The target was a putative HTH-type transcriptional regulator from Eubacteriales.

Target sequence: MDVEIKIDKNIETTKIVIYTKEMTDDISDLACKLSSNPSTIIMGFKDEKVFLLNRDDIFRFYTENNKIFASCLNENFKVKYRLYELEENLNGTSFIRISNSKIANFNKVSSLDMGISGTISLKFKNGDITFVSRRYVDKIKKYLNL

Starting antibody Fv, with heavy (HC) and light (LC) chains each numbered sequentially: VH: EVQLVQSGAEVKKPGASVKVSCKASGYTFTEYYYYWVRQAPGQGLEWIGEIFAEDGETNFNEKFKSRATLTVDTSTSTAYLELSSLRSEDTAVYYCARAGTPDYWGQGTLVTVSS VL: DIQMTQSPSSLSASVGDRVTITCKASQNINIWTAWFQQKPGKAPKGLIYSASTLVSGVPSRFSGSGSGTDFTLTISSLQPEDFATYYCQQTNLIPMTFGQGTKVEIK

This is the structural model for those sequences.
């Protein structure tokens, strides 16, 4: 792997460009490590393509068939993080674990419904609805100062 | 229309097991908690336990934990309660309910335990 | 386990009466209570959740109040269809325990 540094006084922000024949897991990992703000970009995978997902556009992460997905406005992308890794990396953000299988972005939640039997349902701004599992209800109440 | 339909009445001998079904229709089965409540004749309501259909997570009243099993079958949108080692004091109407607002309840299943 | 104690265990009332049923929790449960109505041979039906929030479609003569340990269900003007047994339930901690019930009978 060759490394080249170009100095250009017209550049306002230092950038890193990776030239590669194809996208691989190793290149994806390198790009994540080199990002000046890695918690803002999430690598999504769909149809053998790689997408750079803005964290703020993600509604939730969820598990399906032992794979982790990021839910965006109109489509879902596989992510290569495990749910506990996402929870750790997103600690202190609007992303809160809501069940053994989901993390929700509370910046994308339009309403909560506190139902009979002590359950909490979340309605996202795109109209999707999901429940907080009982195990996480106290955490969510604390996060929302309820 | 949201509907929960339970299996029919059962008569069991002490020591047997019973499995009550609760078939859901009219909504997305996997997005809800289902809980079970029983009512002995002339008595109040007793919470047994719950299951989250999304991942099968269960929570039980400790009174029942050793004898009760809660399961879901997402392919048939059905929740199940199995109660083993039955005793005469287990004679009751068993209800399933879907958590949420409004609540929806099955019609109840009478389980009679007698020798 | 959190115990929910209802009072009274039964009452007799006439159509048009104001009916008050109380429920006391054995420990602080914030507002996490629900109230149910049950008629003979029928499943319970939710009326109130989060202490005071009326379930959609429930008549406005039903109201709930309280926080901490003391909770109240009020029927402002009793109707013939309101003769039933009423249960409170705490929804704060597992197991989600019910009160013993209050039977409201016609005088």
């Amino acid at each position: 792997m060759d490394v080249e540094i170009k100095i250009d006084k017209n550049i306002e922000t230092t950038k890193i460009v990776i030239y590669t024949k194809e996208m691989t897991d190793d290149i994806s990992d390198l790009a994540c490590k080199l990002s000046s703000n890695p918690s803002t970009i999430i690598m999504g995978f769909k149809d053998e393509k790689v997408f750079l997902l803005n964290r703020d556009d993600i509604f939730r992460f969820y598990t399906e068939n032992n794979k982790i997905f990021a839910s965006c406005l109109n489509e879902n992308f596989k992510v290569k993080y495990r749910l506990y890794e996402l929870e750790e990396n997103l600690n202190g953000t609007s992303f809160i674990r809501i069940s053994n299988s989901k993390i929700a972005n509370f910046n994308k939640v339009s309403s909560l419904d506190m139902g009979i039997s002590g359950t909490i349902s979340l309605k996202f701004k795109n109209g999707d609805i999901t429940f907080v599992s009982r195990r996480y209800v106290d955490k969510i109440k604390k996060y929302l100062n309820l | 229309e949201v509907q929960l339909v339970q299996s029919g009445a059962e008569v069991k001998k002490p020591g047997a097991s019973v499995k009550v079904s609760c078939k859901a229709s009219g909504y997305t089965f996997t997005e809800y908690y289902y809980y079970w409540v029983r009512q002995a004749p002339g008595q109040g309501l007793e919470w047994i336990g719950e299951i989250f259909a999304e991942d099968g997570e269960t929570n039980f009243n400790e009174k029942f934990k050793s004898r009760a099993t809660l399961t879901v079958d997402t392919s048939t949108s059905t929740a199940y309660l199995e109660l083993s080692s039955l005793r005469s004091e287990d004679t009751a109407v068993y209800y399933c309910a879907r958590a949420g607002t409004p609540d929806y309840w099955g019609q109840g299943t009478l389980v009679t335990v007698s020798s | 386990d959190i115990q929910m104690t209802q009072s009274p265990s039964s009452l007799s009332a006439s159509v048009g009466d104001r009916v008050t049923i109380t429920c006391k929790a054995s420990q602080n449960i914030n507002i996490w209570t629900a109230w149910f109505q049950q008629k003979p041979g029928k499943a319970p039906k939710g009326l109130i959740y989060s202490a005071s929030t009326l379930v959609s479609g429930v008549p406005s003569r039903f109201s709930g109040s309280g926080s901490g340990t003391d909770f109240t269900l009020t029927i402002s003007s009793l109707q013939p269809e309101d003769f039933a047994t009423y249960y409170c339930q705490q929804t704060n901690l597992i197991p989600m325990t019910f009160g013993q019930g209050t039977k409201v009978e016609i005088k």

All structures and binding effects described here were computed, not measured.

## Candidate 1

Mutating HC glutamate 31 to isoleucine was predicted to stabilize the complex. Both side chains only grazed target Ile129 and Phe131, so the contacts did not explain the gain, though a nonpolar residue plausibly suited these hydrophobic neighbours better. This became the baseline.

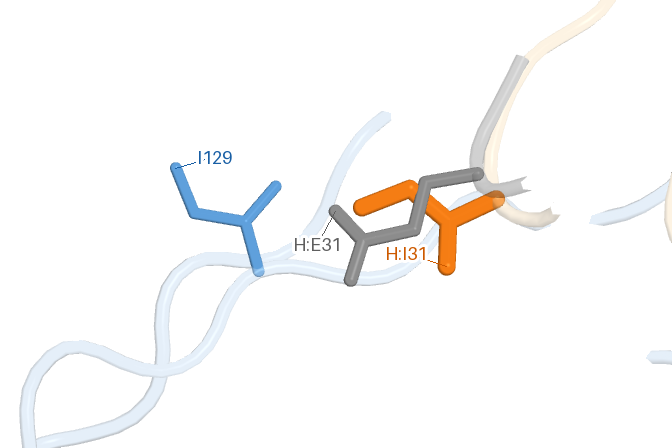
HC glutamate 31 to isoleucine beside target Ile129, with the old side chain gray, the new one orange and target residues blue. Dashes in these pictures mark polar contacts in a single prediction; only those that persist from model to model count as bonds in the text.

## Candidate 2

With HC glutamate 50 to proline and LC isoleucine 94 to valine, the modelled interaction got much weaker. HC Glu50 had formed a salt bridge with target Arg134, which LC Ile94 brushed. No reliable binding pose emerged, so lost charge pairing and a proline-distorted backbone remained only possible causes. The baseline stood.

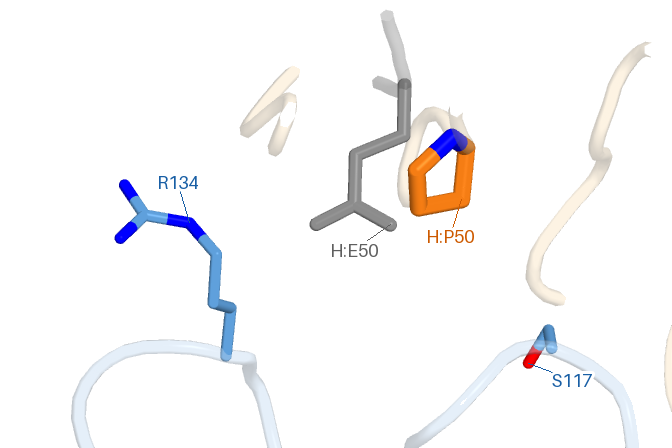
HC glutamate 50 to proline, with target Ser117 and Arg134.

## Candidate 3

HC tyrosine 35 to threonine plus LC asparagine 92 to isoleucine was predicted to destabilize the complex. HC Tyr35 had rested against target Ser117, and LC Asn92 had grazed target Lys141. Neither replacement held a lasting contact, and gains elsewhere apparently did not compensate. Both were dropped.

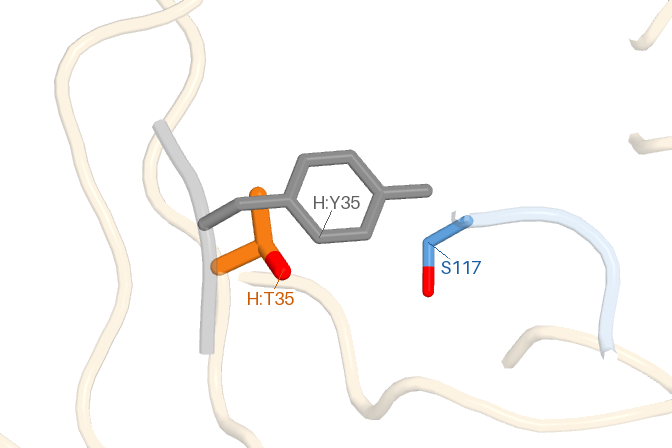
HC tyrosine 35 to threonine, with target Ser117.

## Candidate 4

Combining HC tyrosine 35 to serine with HC phenylalanine 52 to aspartate left the modelled interaction about unchanged. HC Ser35 hardly reached target Ser117, and HC Asp52 lacked the old ring's packing on target Phe131. HC Ala99 now met Phe131, perhaps offsetting these losses and others at target Ile116. The baseline was retained.

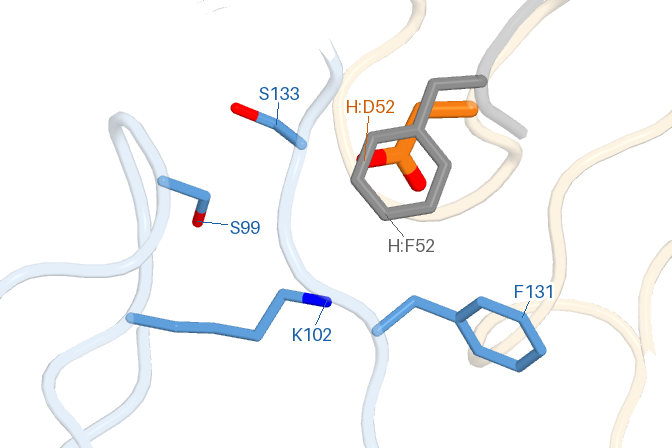
HC phenylalanine 52 to aspartate, with target Lys102, Phe131 and Ser133.

## Candidate 5

The modelled interaction got stronger with HC phenylalanine 52 to tyrosine and HC aspartate 55 to glutamate. HC Tyr52 kept the packing on target Phe131 and added hydrogen bonds to Lys102 and the Phe131 backbone. HC Glu55, one carbon longer, hydrogen-bonded to target Ser99 and Ser101, where aspartate had held no stable contact. Both entered the baseline, their separate contributions unresolved.

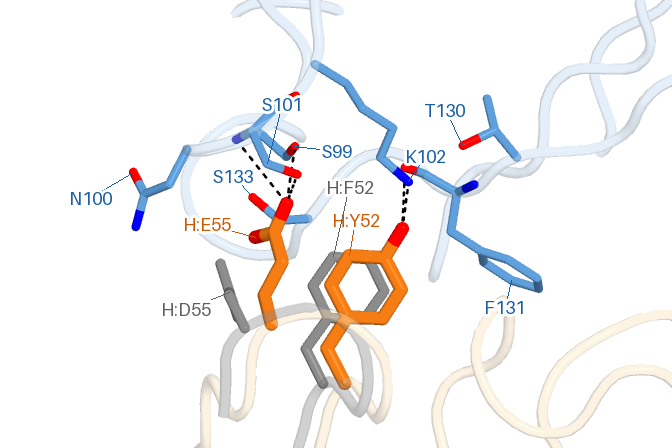
HC phenylalanine 52 to tyrosine and aspartate 55 to glutamate, with target Ser99, Ser101, Lys102 and Phe131.

## Candidate 6

Together, HC tyrosine 52 to phenylalanine, HC aspartate 103 to asparagine and LC alanine 34 to leucine were predicted to destabilize the complex greatly. HC Phe52 still packed on target Phe131 but lacked tyrosine's hydrogen bonds. The other two positions still touched target Ile116, where the larger leucine may have caused crowding. The contacts identified no single cause, and none was kept.

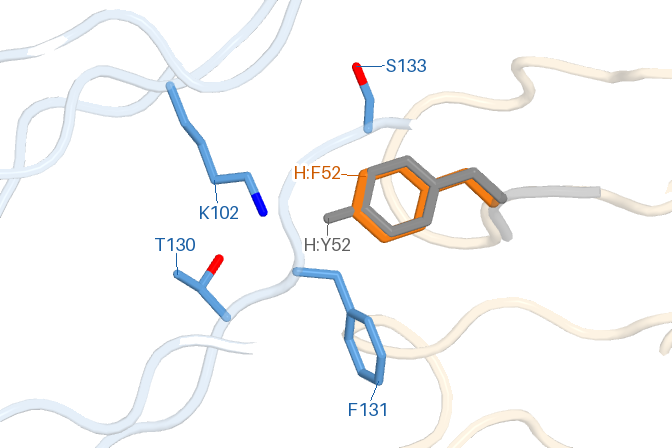
HC tyrosine 52 to phenylalanine, with target Lys102, Phe131 and Ser133.

## Candidate 7

After HC tyrosine 32 to lysine and HC glycine 100 to isoleucine, the modelled interaction got weaker. HC Lys32 kept contact with target Phe131 and added a hydrogen bond to the Ile129 backbone, while HC Ile100 packed on Phe131. However, the LC lost packing on target Gly115 and Gly118, suggesting a shifted fit against that loop. The baseline stayed.

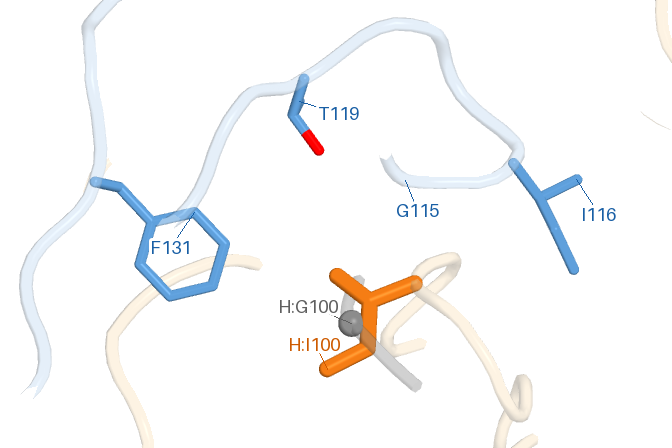
HC glycine 100 to isoleucine, with target Gly115, Ile116 and Phe131.

## Candidate 8

HC tyrosine 33 to histidine, HC threonine 101 to asparagine and LC methionine 96 to phenylalanine were jointly predicted to stabilize the complex. HC His33 retained only tyrosine's contact with target Thr119, and HC Asn101 preserved a hydrogen bond to target Asp113. LC Phe96 packed on target Arg134, which methionine had only skimmed; aromatic rings often pair well with arginine. A backbone hydrogen bond also appeared between HC Gly100 and target Ile116. All three were carried forward.

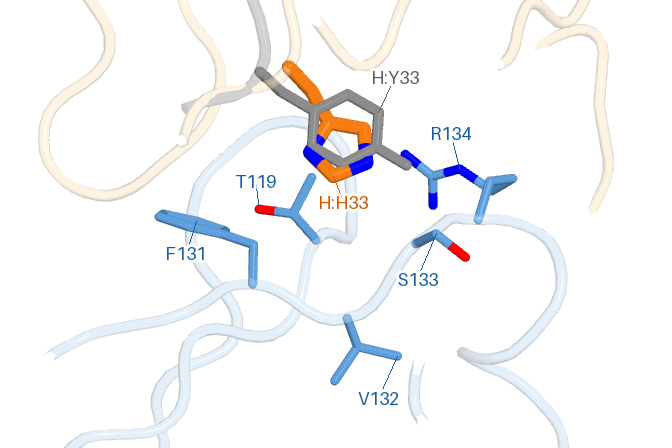
HC tyrosine 33 to histidine, with target Thr119, Phe131, Ser133 and Arg134.

## Candidate 9

With HC tyrosine 35 to tryptophan and LC isoleucine 94 to leucine, the modelled interaction got stronger. The larger HC ring reached target Ile116 as well as Ser117, while LC Leu94 maintained packing on target Arg134. HC Ile31 and His33 settled against target Ile129 and Phe131, respectively. Better hydrophobic packing may have outweighed losses elsewhere, and the pair joined the baseline.

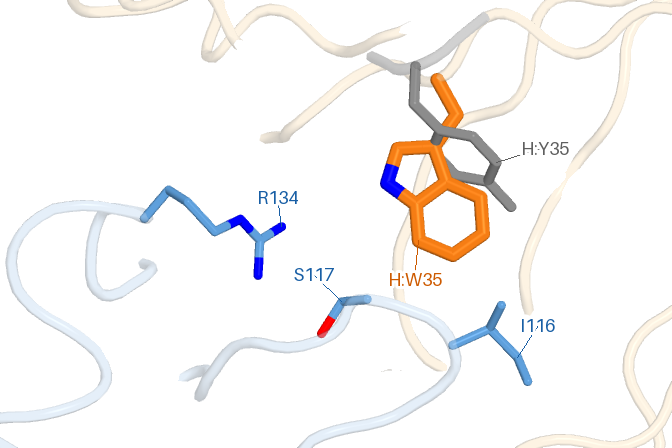
HC tyrosine 35 to tryptophan, with target Ile116, Ser117 and Arg134.

## Candidate 10

Pairing HC alanine 99 to histidine with HC glycine 100 to phenylalanine was predicted to destabilize the complex severely. The original small residues had lain against target Ser117 and the Ile116 backbone. Two rings probably did not fit there, although the mutant gave no dependable pose to inspect. Neither was adopted.

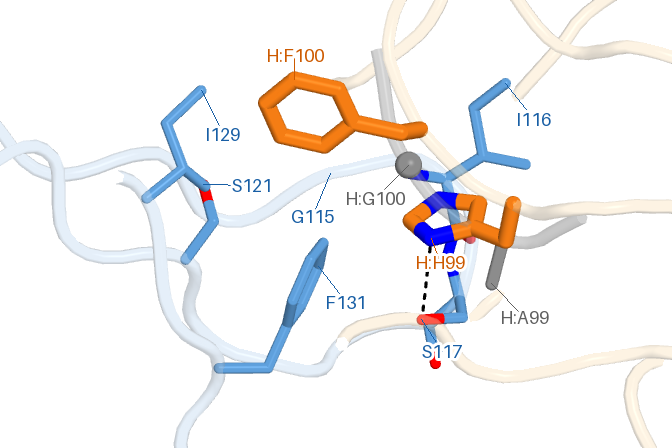
HC alanine 99 to histidine and glycine 100 to phenylalanine, with target Ile116, Ser117 and Phe131.

## Candidate 11

HC tyrosine 52 to phenylalanine with HC glycine 100 to isoleucine made the modelled interaction far weaker. HC Phe52 lacked the hydrogen bonds to target Lys102 and Phe131. HC Ile100 traded glycine's backbone bond with target Ile116 for packing on Phe131, and neighbouring HC Asn101 lost its bond to target Asp113. The baseline held.

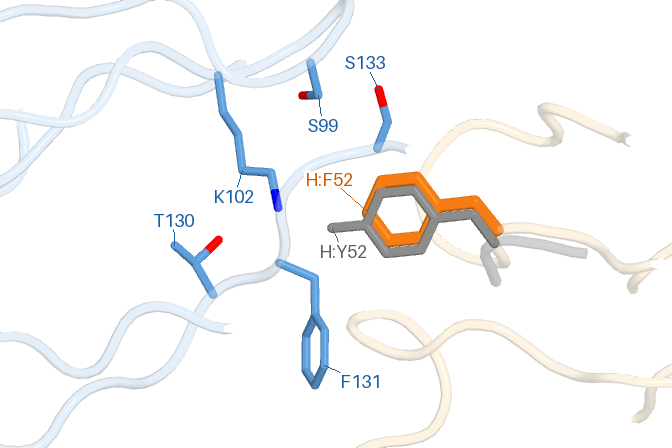
HC tyrosine 52 to phenylalanine, with target Lys102, Phe131 and Ser133.

## Candidate 12

On its own, HC asparagine 101 to aspartate was predicted to destabilize the complex sharply. The neutral amide had hydrogen-bonded to target Asp113, whereas aspartate placed a second negative charge beside it. Since the two side chains are similar in size, repulsion was the likely cause. Asparagine stayed.

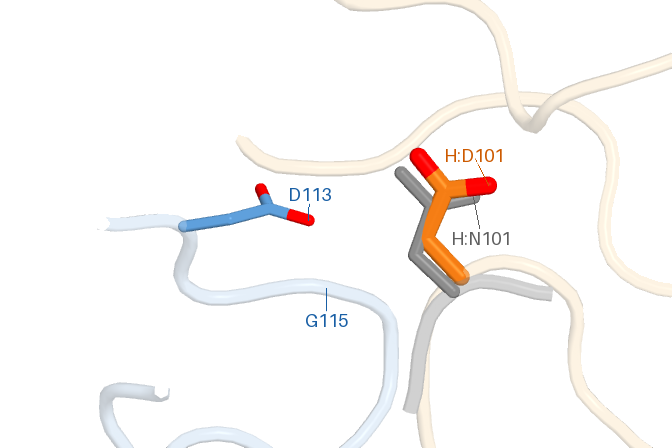
HC asparagine 101 to aspartate, with target Asp113 and Gly115.

## Candidate 13

HC tyrosine 52 to phenylalanine alone left the predicted stability essentially the same. The hydrogen bonds vanished, but packing on target Phe131 and Ser133 persisted. The hydroxyl therefore seemed dispensable, pointing to HC Ile100 in candidate 11 and, less directly, to the accompanying mutations in candidate 6. The baseline kept tyrosine.

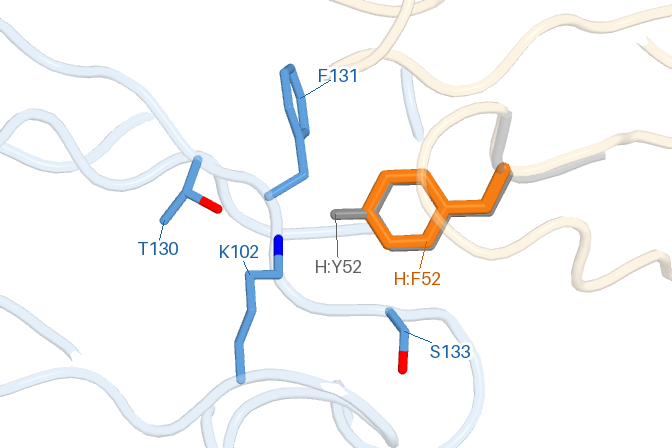
HC tyrosine 52 to phenylalanine, with target Lys102, Phe131 and Ser133.

## Candidate 14

Under HC glutamate 55 to aspartate, HC glutamate 57 to isoleucine and LC tyrosine 49 to serine, the modelled interaction got much weaker. HC Asp55 bonded to target Asn100 instead of Ser99 and Ser101, and HC Ile57 lost glutamate's salt bridge to target Arg135. LC Ser49 lacked tyrosine's hydrogen bond to target Asp113 and its packing on Met114. Any of these losses could have mattered, and all three mutations were discarded.

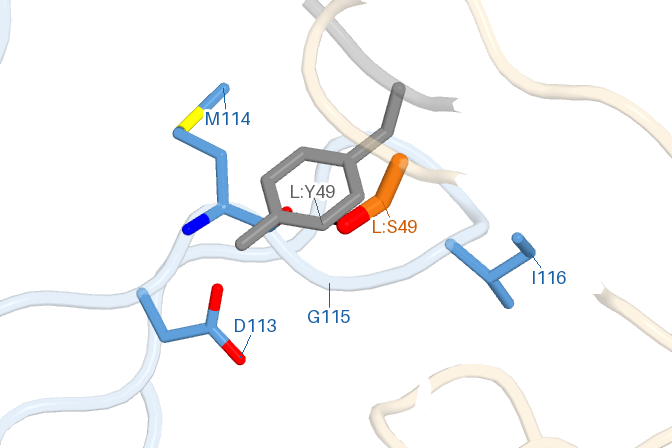
LC tyrosine 49 to serine, with target Asp113, Met114, Gly115 and Ile116.

## What the predictions favor

Candidate 9 was the best overall, predicted to form a far more stable complex than the starting design.

Final sequence: VH: EVQLVQSGAEVKKPGASVKVSCKASGYTFTIYHYWWVRQAPGQGLEWIGEIYAEEGETNFNEKFKSRATLTVDTSTSTAYLELSSLRSEDTAVYYCARAGNPDYWGQGTLVTVSS VL: DIQMTQSPSSLSASVGDRVTITCKASQNINIWTAWFQQKPGKAPKGLIYSASTLVSGVPSRFSGSGSGTDFTLTISSLQPEDFATYYCQQTNLLPFTFGQGTKVEIK

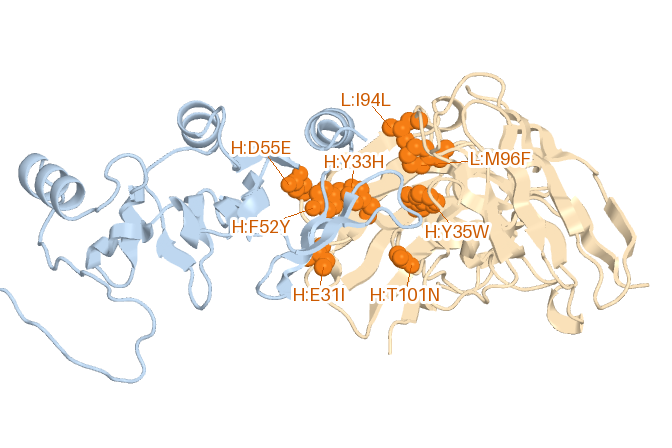
The final complex, with the target pale blue, the binder pale orange and side chains differing from the start as orange spheres.

The predictions favored nonpolar and aromatic cover for target Ile129 and Phe131, supplied by HC Ile31, Tyr32, His33 and a ring at HC 52, whose hydroxyl was optional. Target Ile116 and Ser117 sat against HC Trp35 and the small HC Ala99 and Gly100, while target Asp113 took hydrogen bonds from neutral HC Asn101 and LC Tyr49.

Target Lys102, Arg134 and Arg135 paired with HC Glu54, Glu50 and Glu57, respectively, and HC Glu55 reached target Ser99 and Ser101. LC Leu94 and Phe96 added packing on Arg134. Most of these preferences rested on contacts or combined mutations rather than isolated tests.

The clearest thing to avoid was negative charge at HC 101, beside target Asp113. The predictions also disfavored bulk at HC 100 and combinations that stripped acidic partners from the target's arginines.